# A nanobody against a Bdellovibrio RNA-binding protein

The starting design is a 119-residue nanobody that sits against a helix and a neighbouring strand of an RNA-binding protein from Bdellovibrio bacteriovorus.

Target sequence: MVGKGDGNDVVVIRRNGLGSQVQSGDSDKDPVDVRERVRFVLQEMLSCLVAEPSQTTVRVSVGSKTTLYEIDTVSADFGRIVGSKGRTIESMRCLVAAMCGSAGFRAVLQIKDEARFVRKT

Starting design: QVQLQESGGGLVQAGGSLRLSCAASGSTIRYYDVGWYRQAPGKLRELVAAISYNGKTKYADSVKGRFTISRDNAKNTVYLQMNSLKAEDTAVYYCNAKPGGSIKADQYWGQGTQVTVSS

Predicted starting complex, target first:
Amino acid sequence: MVGKGDGNDVVVIRRNGLGSQVQSGDSDKDPVDVRERVRFVLQEMLSCLVAEPSQTTVRVSVGSKTTLYEIDTVSADFGRIVGSKGRTIESMRCLVAAMCGSAGFRAVLQIKDEARFVRKT
Amino acid sequence: QVQLQESGGGLVQAGGSLRLSCAASGSTIRYYDVGWYRQAPGKLRELVAAISYNGKTKYADSVKGRFTISRDNAKNTVYLQMNSLKAEDTAVYYCNAKPGGSIKADQYWGQGTQVTVSS
């Protein structure tokens, strides 16, 4: 039954007869919930990596097929986020892709205005 | 991209109680900091109560002991229980949400619900 209130009416539907699977209120696998959970996890990871957490945030944009996680930071922390040979940011990209893919949606992770932080030779 | 809708406002006599609800859609608010603000005519919008994503609460001095903020993440809703209402509590009450863990994050506002306390 579509359109029931969260987790109750029959879906609250009930204890009625109950011969089937228990419907749980566990929304952690809902793409909407996972998308925000991943944003929060990224924010917490970045806060552990950067010198100025108050200057670093993750913004989420939802496209028709792809969710964009965008890191907004300051130049002083760019190297900490990228890591040696890009290993840190690539690890975070892999984790984002895996967590979001498990919930059924595609996501990419980018650093906002990344070109501004890259030094010219 | 969260959308917020307040409800539960109305006319109430001094000494009475109301419970405001802030229902969120478009995202879970489980990891959001959520606050209630109010604005009386001719005054600046002021913080009334806030609840962080980890459950910490804070209150304006004028409402401590009378108002309680709470959250129900399963219903994606934040509540403001307002007891012992006074005429000075008359205002439009707004729900505000900000992604938790970031000071720099964008904020989202509801449209407001009117609370009127008659004496």

Numbering runs sequentially along each chain, with no antibody scheme, and residues belong to the binder unless marked as the target's.

In CDR1, the first binding loop, T28, Y31 and Y32 gather around target E36. Y53 in CDR2 rests on target F40. CDR3 stretches from the helix to the strand, with K104 and D106 forming salt bridges to target D72 and R59, respectively.

All structures and binding effects here are computed rather than measured, and may be mistaken. Each step is compared with the parent sequence, the best design up to that point.

## CDR3 and CDR1 on the target surface

Step 1. I103Y replaces a CDR3 isoleucine that only grazes target S54. Is the prediction a gain, a loss or a wash?

Result: A wash, so the parent sequence stays. Tyrosine settles against target S54, but leaning on this small polar residue apparently adds little.

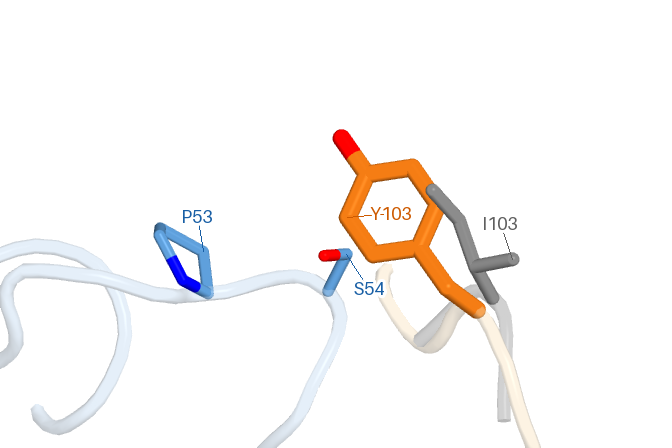
I103Y near target P53 and S54, with the old side chain gray, the new one orange and target residues blue. These views use one predicted model apiece and draw its polar contacts as dashes; the text follows the consensus of the predictions, so the two can differ.

Step 2. S27K+Y31R+K104H alters both loops. S27 brushes target V32 and E36, Y31 lies against target E36, R37 and F40, and K104 touches target Q55 and T57 while pairing with target D72. Should we expect binding to stay intact or change?

Result: Expect a large change for the worse. The binder has no reliable placement, and the blame cannot be assigned to any single replacement.

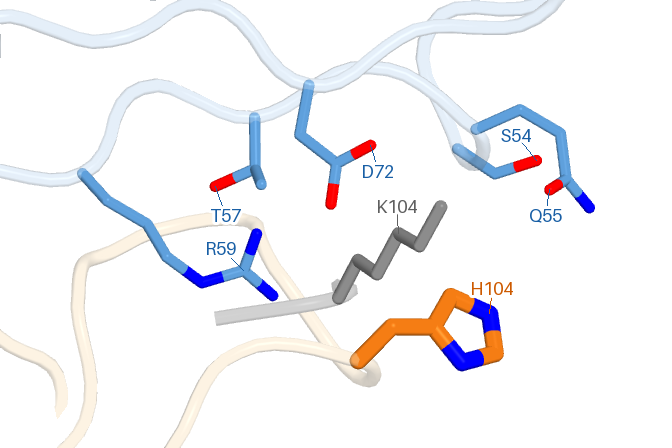
K104H, overlaid on the earlier pose, with target Q55, T57 and D72.

Step 3. Y31L puts leucine where the tyrosine meets target E36, R37 and F40. What happens to predicted affinity?

Result: It falls steeply, and no convincing complex emerges. Leucine is hydrophobic, but probably cannot reproduce the flat face that a ring offers these side chains.

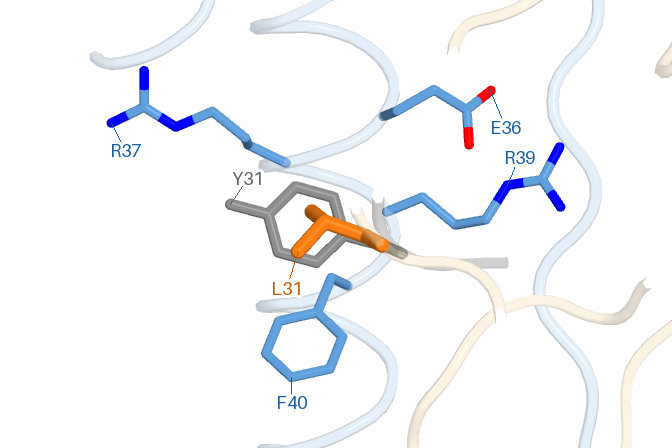
Y31L with target E36, R37, R39 and F40.

## CDR2 and target F40

Step 4. Y53P exchanges the ring resting on target F40 for proline. Is predicted binding up, down or flat?

Result: Up, and Y53P is carried forward. Proline still touches target F40. In CDR1, S27 gains a hydrogen bond to target E36, and Y31 now packs against and hydrogen-bonds to target D33, which T28 leaves. The benefit may come from this reseating of the neighbouring loop.

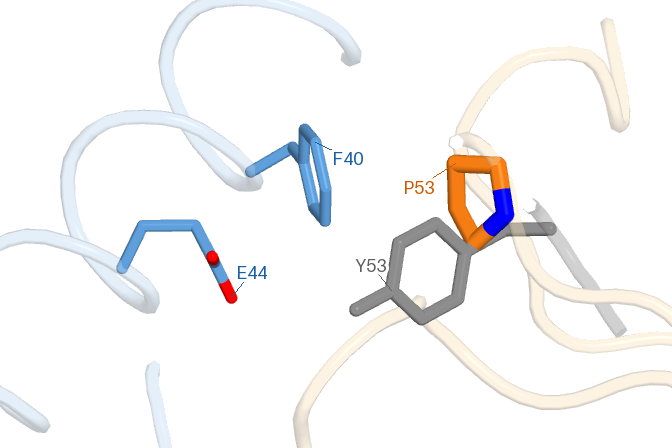
Y53P with target F40 and E44.

## CDR1 around target D33

Step 5. Y31R replaces a tyrosine that now hydrogen-bonds to target D33, lies along target D33, E36, R37 and F40, and has a backbone hydrogen bond with target R39. A quick check on the prediction: gain, loss or wash?

Result: A heavy loss, with no dependable binding position. Arginine could in principle pair with the nearby acids, but charge seems a poor substitute for the ring, and target R37 may repel it.

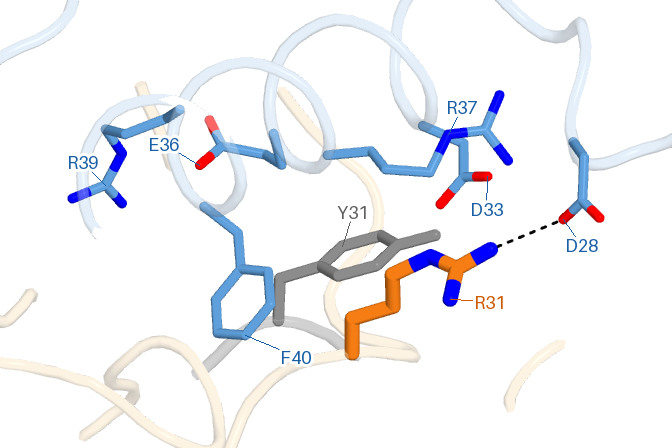
Y31R with target D33, E36, R37 and F40.

Step 6. R30H+Y31W+G100E changes that same tyrosine, the arginine salt-bridged to target D33, and the CDR3 glycine whose backbone bonds to target R39. Is binding expected to hold or change?

Result: It is expected to weaken greatly, and the placement becomes uncertain. A lost charge, an oversized ring or a less flexible backbone could each contribute.

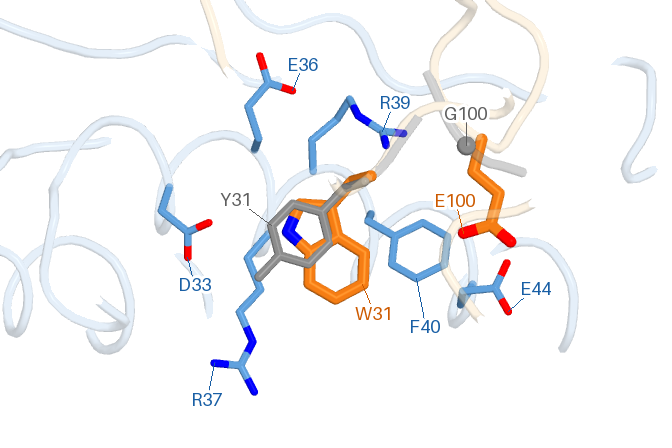
Y31W and G100E, overlaid on the earlier pose, with target D33, R39, F40 and E44.

Step 7. R30Y changes only the arginine paired with target D33. How does predicted affinity respond?

Result: It drops sharply, leaving no trustworthy pose. Neutral tyrosine cannot form the salt bridge, which may help hold CDR1 in this parent sequence.

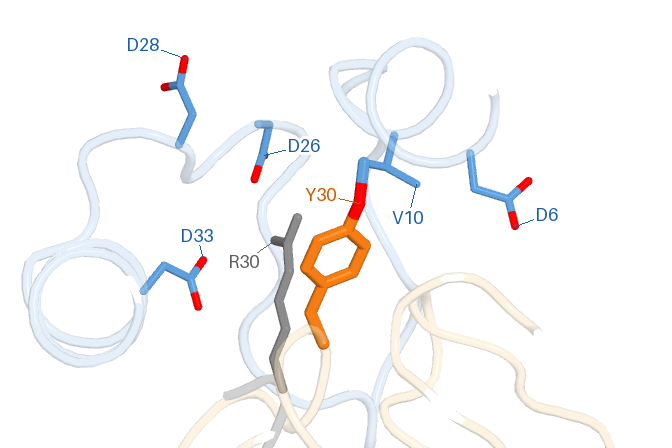
R30Y with target D26, D28 and D33.

## CDR3 between helix and strand

Step 8. S102K puts a long, positive side chain in place of a serine hydrogen-bonded to target T57. Up, down or flat for modelled binding?

Result: Up, and S102K joins Y53P in the parent sequence. The lysine only skims target P53 and S54, but the binder shifts. I103 gains packing against target Q43 and L46, and the G100 backbone bond moves from target R39 to target Q43. Y31 loses its backbone bond with target R39, and binder P53 leaves target F40. The new seating probably matters more than the lysine's own contacts.

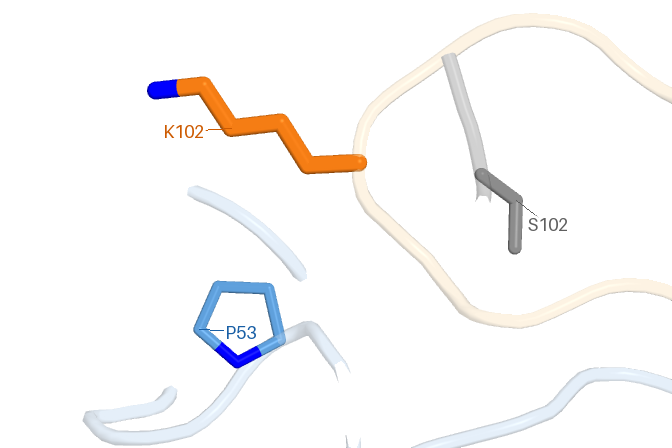
S102K near target P53, with the old binder overlaid on the new pose.

Step 9. P53Y+K102S+Q107E restores two starting residues and adds an acid to CDR3. Binder P53 and Q107 have no lasting target contact, while K102 skims target P53 and S54. Is this a predicted gain, loss or wash?

Result: A gain, and all three are carried forward. Y53 returns to target F40, and S102 hydrogen-bonds to target E44 through both backbone and side chain. Y31 loses its packing on target F40, as does K104 on target T57. E107 finds no steady partner. The new contacts may help, but this comparison cannot divide the credit.

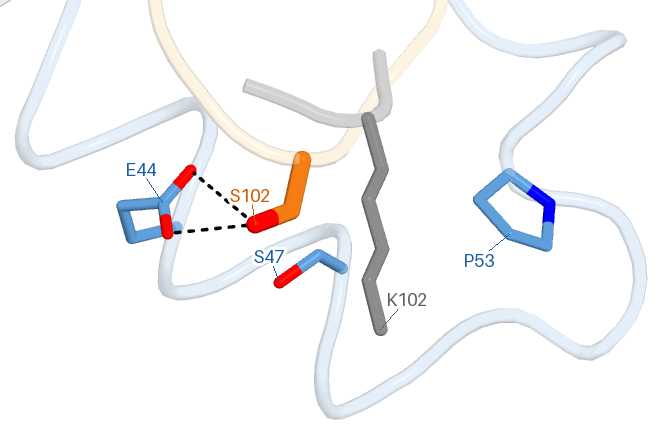
K102S with target E44, S47 and P53.

## The target helix and the loop beyond it

Step 10. Y31I replaces the tyrosine that bonds to target D33 and lies along target D33, E36 and R37. Should we expect it to leave binding intact?

Result: No, predicted binding is far worse, with no well-defined complex. Branched isoleucine has neither the ring nor the hydroxyl, and the site likely favors both.

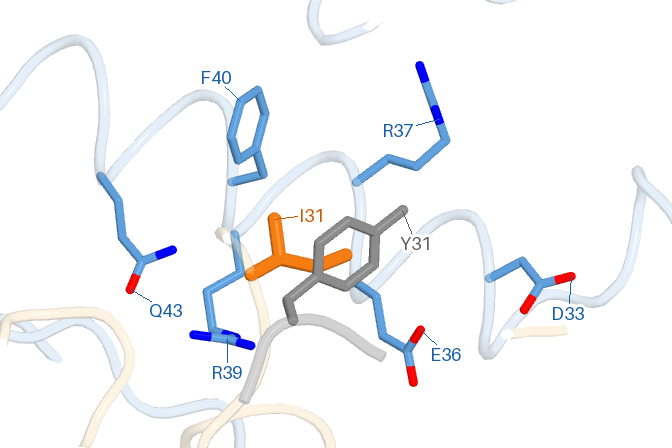
Y31I with target D33, E36, R37 and F40.

Step 11. K104T shortens a CDR3 residue that rests on target S54 and forms backbone-to-backbone hydrogen bonds with target P53 and T56. Where does predicted affinity go?

Result: It falls a long way. Threonine keeps the backbone bond with target P53 and the packing on target S54, and adds hydrogen bonds to the backbone of both, but the link to target T56 disappears. I103 leaves target T57, and Y31 trades target D33 for target F40. The new local bonds may pull the loop out of alignment.

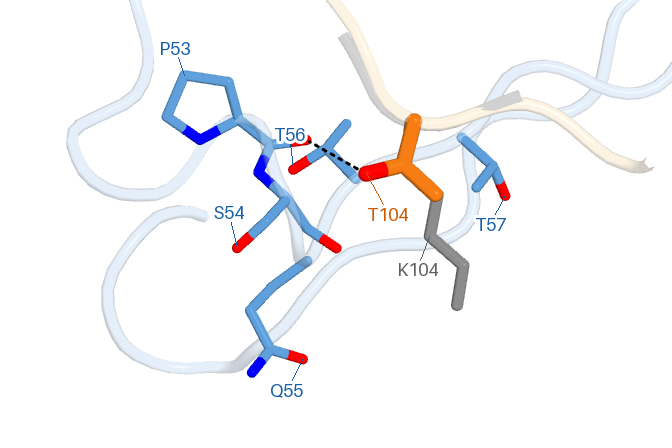
K104T with target P53, S54, T56 and T57.

Step 12. R30D+Y31H+I103S alters R30, now only brushing target D33, along with Y31 on the helix and I103, which nestles among target Q43, L46, S47, P53, T56 and T57. Is computed binding up, down or flat?

Result: Far down, with no reliable placement. An acid near target D33, a smaller ring and lost hydrophobic packing are all plausible causes that this step cannot separate.

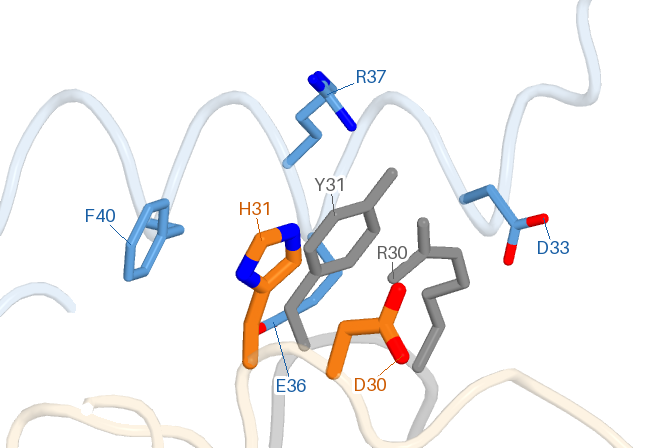
Y31H and R30D with target D33, E36, R37 and F40.

Step 13. S27P replaces the CDR1 serine hydrogen-bonded to target E36. Does the prediction show a gain, a loss or a wash?

Result: A large loss. Proline touches target E36 without bonding to it, and Y31 gives up target D33 for target F40. Removing the hydroxyl and constraining the backbone may disturb the whole loop.

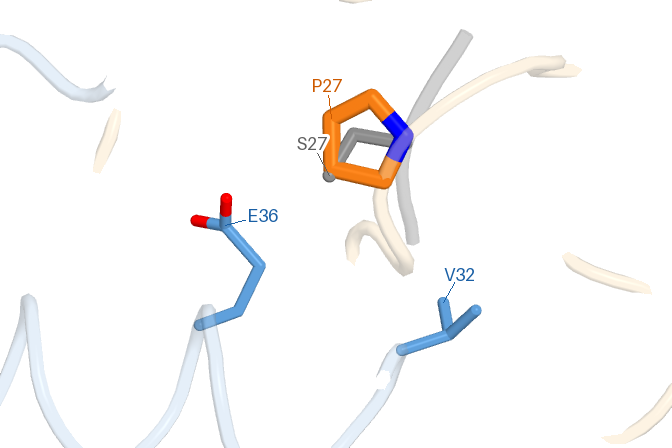
S27P with target V32 and E36.

Step 14. K104H places a ring where lysine leans on target S54 and pairs its backbone with target P53 and T56. Should binding be expected to change?

Result: Yes, much for the worse, and no credible pose is predicted. Like threonine, histidine is shorter than lysine, bulkier near the backbone and largely uncharged, so shape or charge could be responsible.

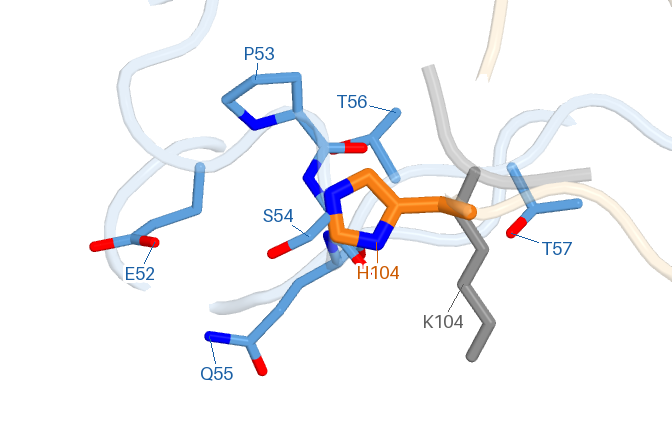
K104H, overlaid on the earlier pose, with target E52, P53, S54 and T56.

Step 15. Y31F removes just the hydroxyl from the tyrosine that bonds to target D33 and also touches target E36 and R37. How does predicted affinity change?

Result: It falls, though less severely than with Y31I. The ring stays on target E36 and R37 and picks up target F40, but loses target D33 entirely. This suggests that the ring supports the pose while the hydroxyl adds a useful bond.

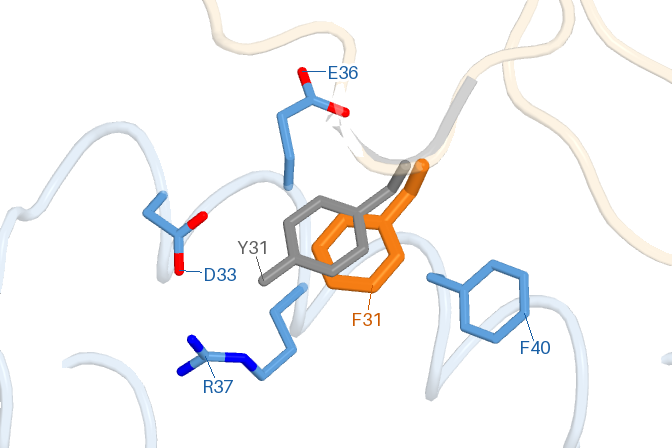
Y31F with target D33, E36, R37 and F40.

Step 16. T28I+Y31F+Y53F strips hydroxyls from T28 on target V32 and E36, Y31 at target D33, and Y53 on target F40. Is expected binding up, down or flat?

Result: Steeply down, with no settled binding position. The loss exceeds that of Y31F alone, so T28I, Y53F or their combination with it probably adds harm.

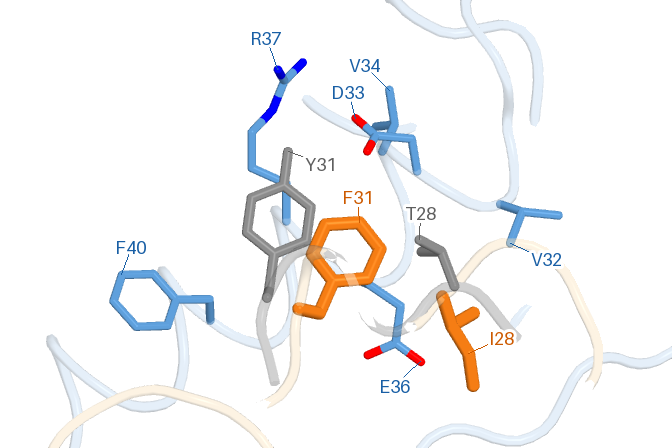
Y31F and T28I, overlaid on the earlier pose, with target V32, D33, E36 and R37.

Step 17. I103D puts an acid where isoleucine fits among target Q43, L46, S47, P53, T56 and T57. Gain, loss or wash in modelled binding?

Result: A major loss. The binder shifts, and aspartate touches only target S54. S102 bonds to that residue's backbone and Y31 reaches target F40, but S27 and Y31 lose their hydrogen bonds, T28 leaves target V32, and R30 approaches the like charge of target R37. The cost of burying a charge likely drives the rearrangement.

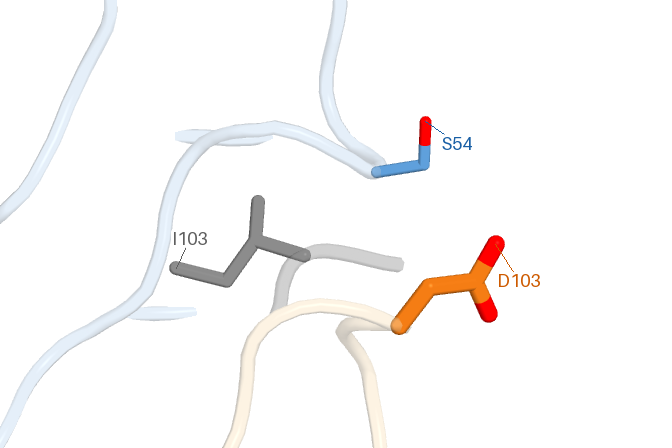
I103D near target S54, with the old binder overlaid on the new pose.

Step 18. Y31R, in the present parent sequence, replaces the tyrosine against target D33, E36 and R37. Should we expect binding to stay intact or change?

Result: Expect it to become far weaker, with no reliable pose. As before, a flexible positive side chain seems unable to stand in for tyrosine.

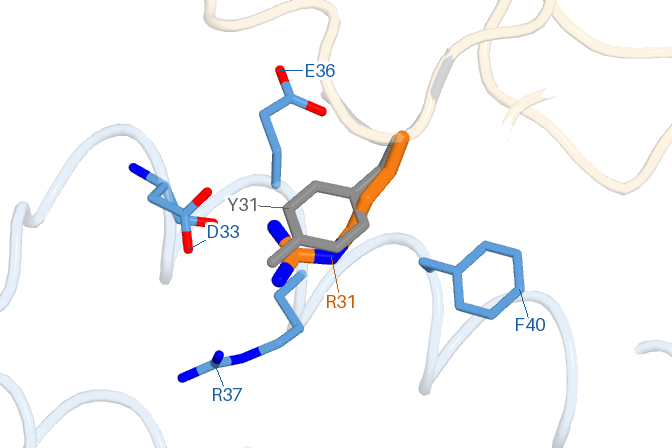
Y31R, overlaid on the earlier pose, with target D33, E36, R37 and F40.

## The whole interface

The best design comes from step 9: QVQLQESGGGLVQAGGSLRLSCAASGSTIRYYDVGWYRQAPGKLRELVAAISYNGKTKYADSVKGRFTISRDNAKNTVYLQMNSLKAEDTAVYYCNAKPGGSIKADEYWGQGTQVTVSS

Because Y53P and S102K are reversed, it differs from the start only by Q107E, yet its predicted binding is far better and its interface is modelled with confidence. E107 has no steady target contact, so the contacts do not explain how it produces the different seating of CDR3. So large an indirect effect deserves caution.

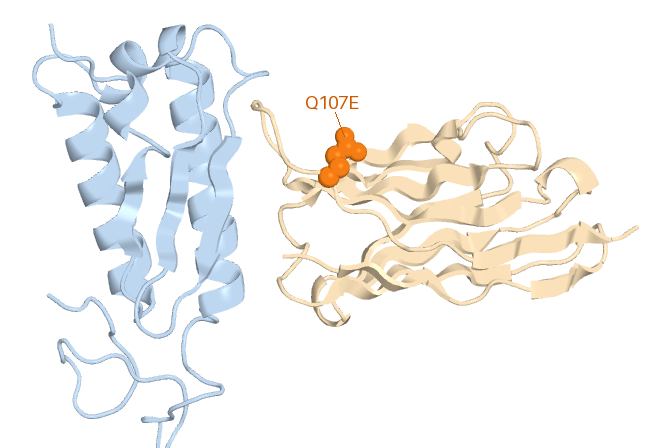
The final complex, with the target pale blue, the binder pale orange and the Q107E side chain as orange spheres.

## What this target wants from a binder

Along the acidic part of the target helix, the predictions favor hydrogen-bonding side chains: S27 for target E36, Y32 for target E36 and R39, and especially Y31 for target D33. At position 31, phenylalanine is worse, and leucine, isoleucine and arginine are far worse. Position 53 appears more tolerant, since either tyrosine or proline can meet target F40.

In CDR3, the predictions favor hydrophobic I103 near target L46 and P53, and lysine at 104 with its backbone paired to the target loop. G100 and S102 bond to target Q43 and E44, while D106, never varied, pairs with target R59. Glutamate is favored at 107 for unclear reasons.

The predictions argue against proline at 27, tyrosine at 30, aspartate at 103, and threonine or histidine at 104. They also favor checking both loops after any replacement, because a new contact in CDR3 can come with a lost one in CDR1.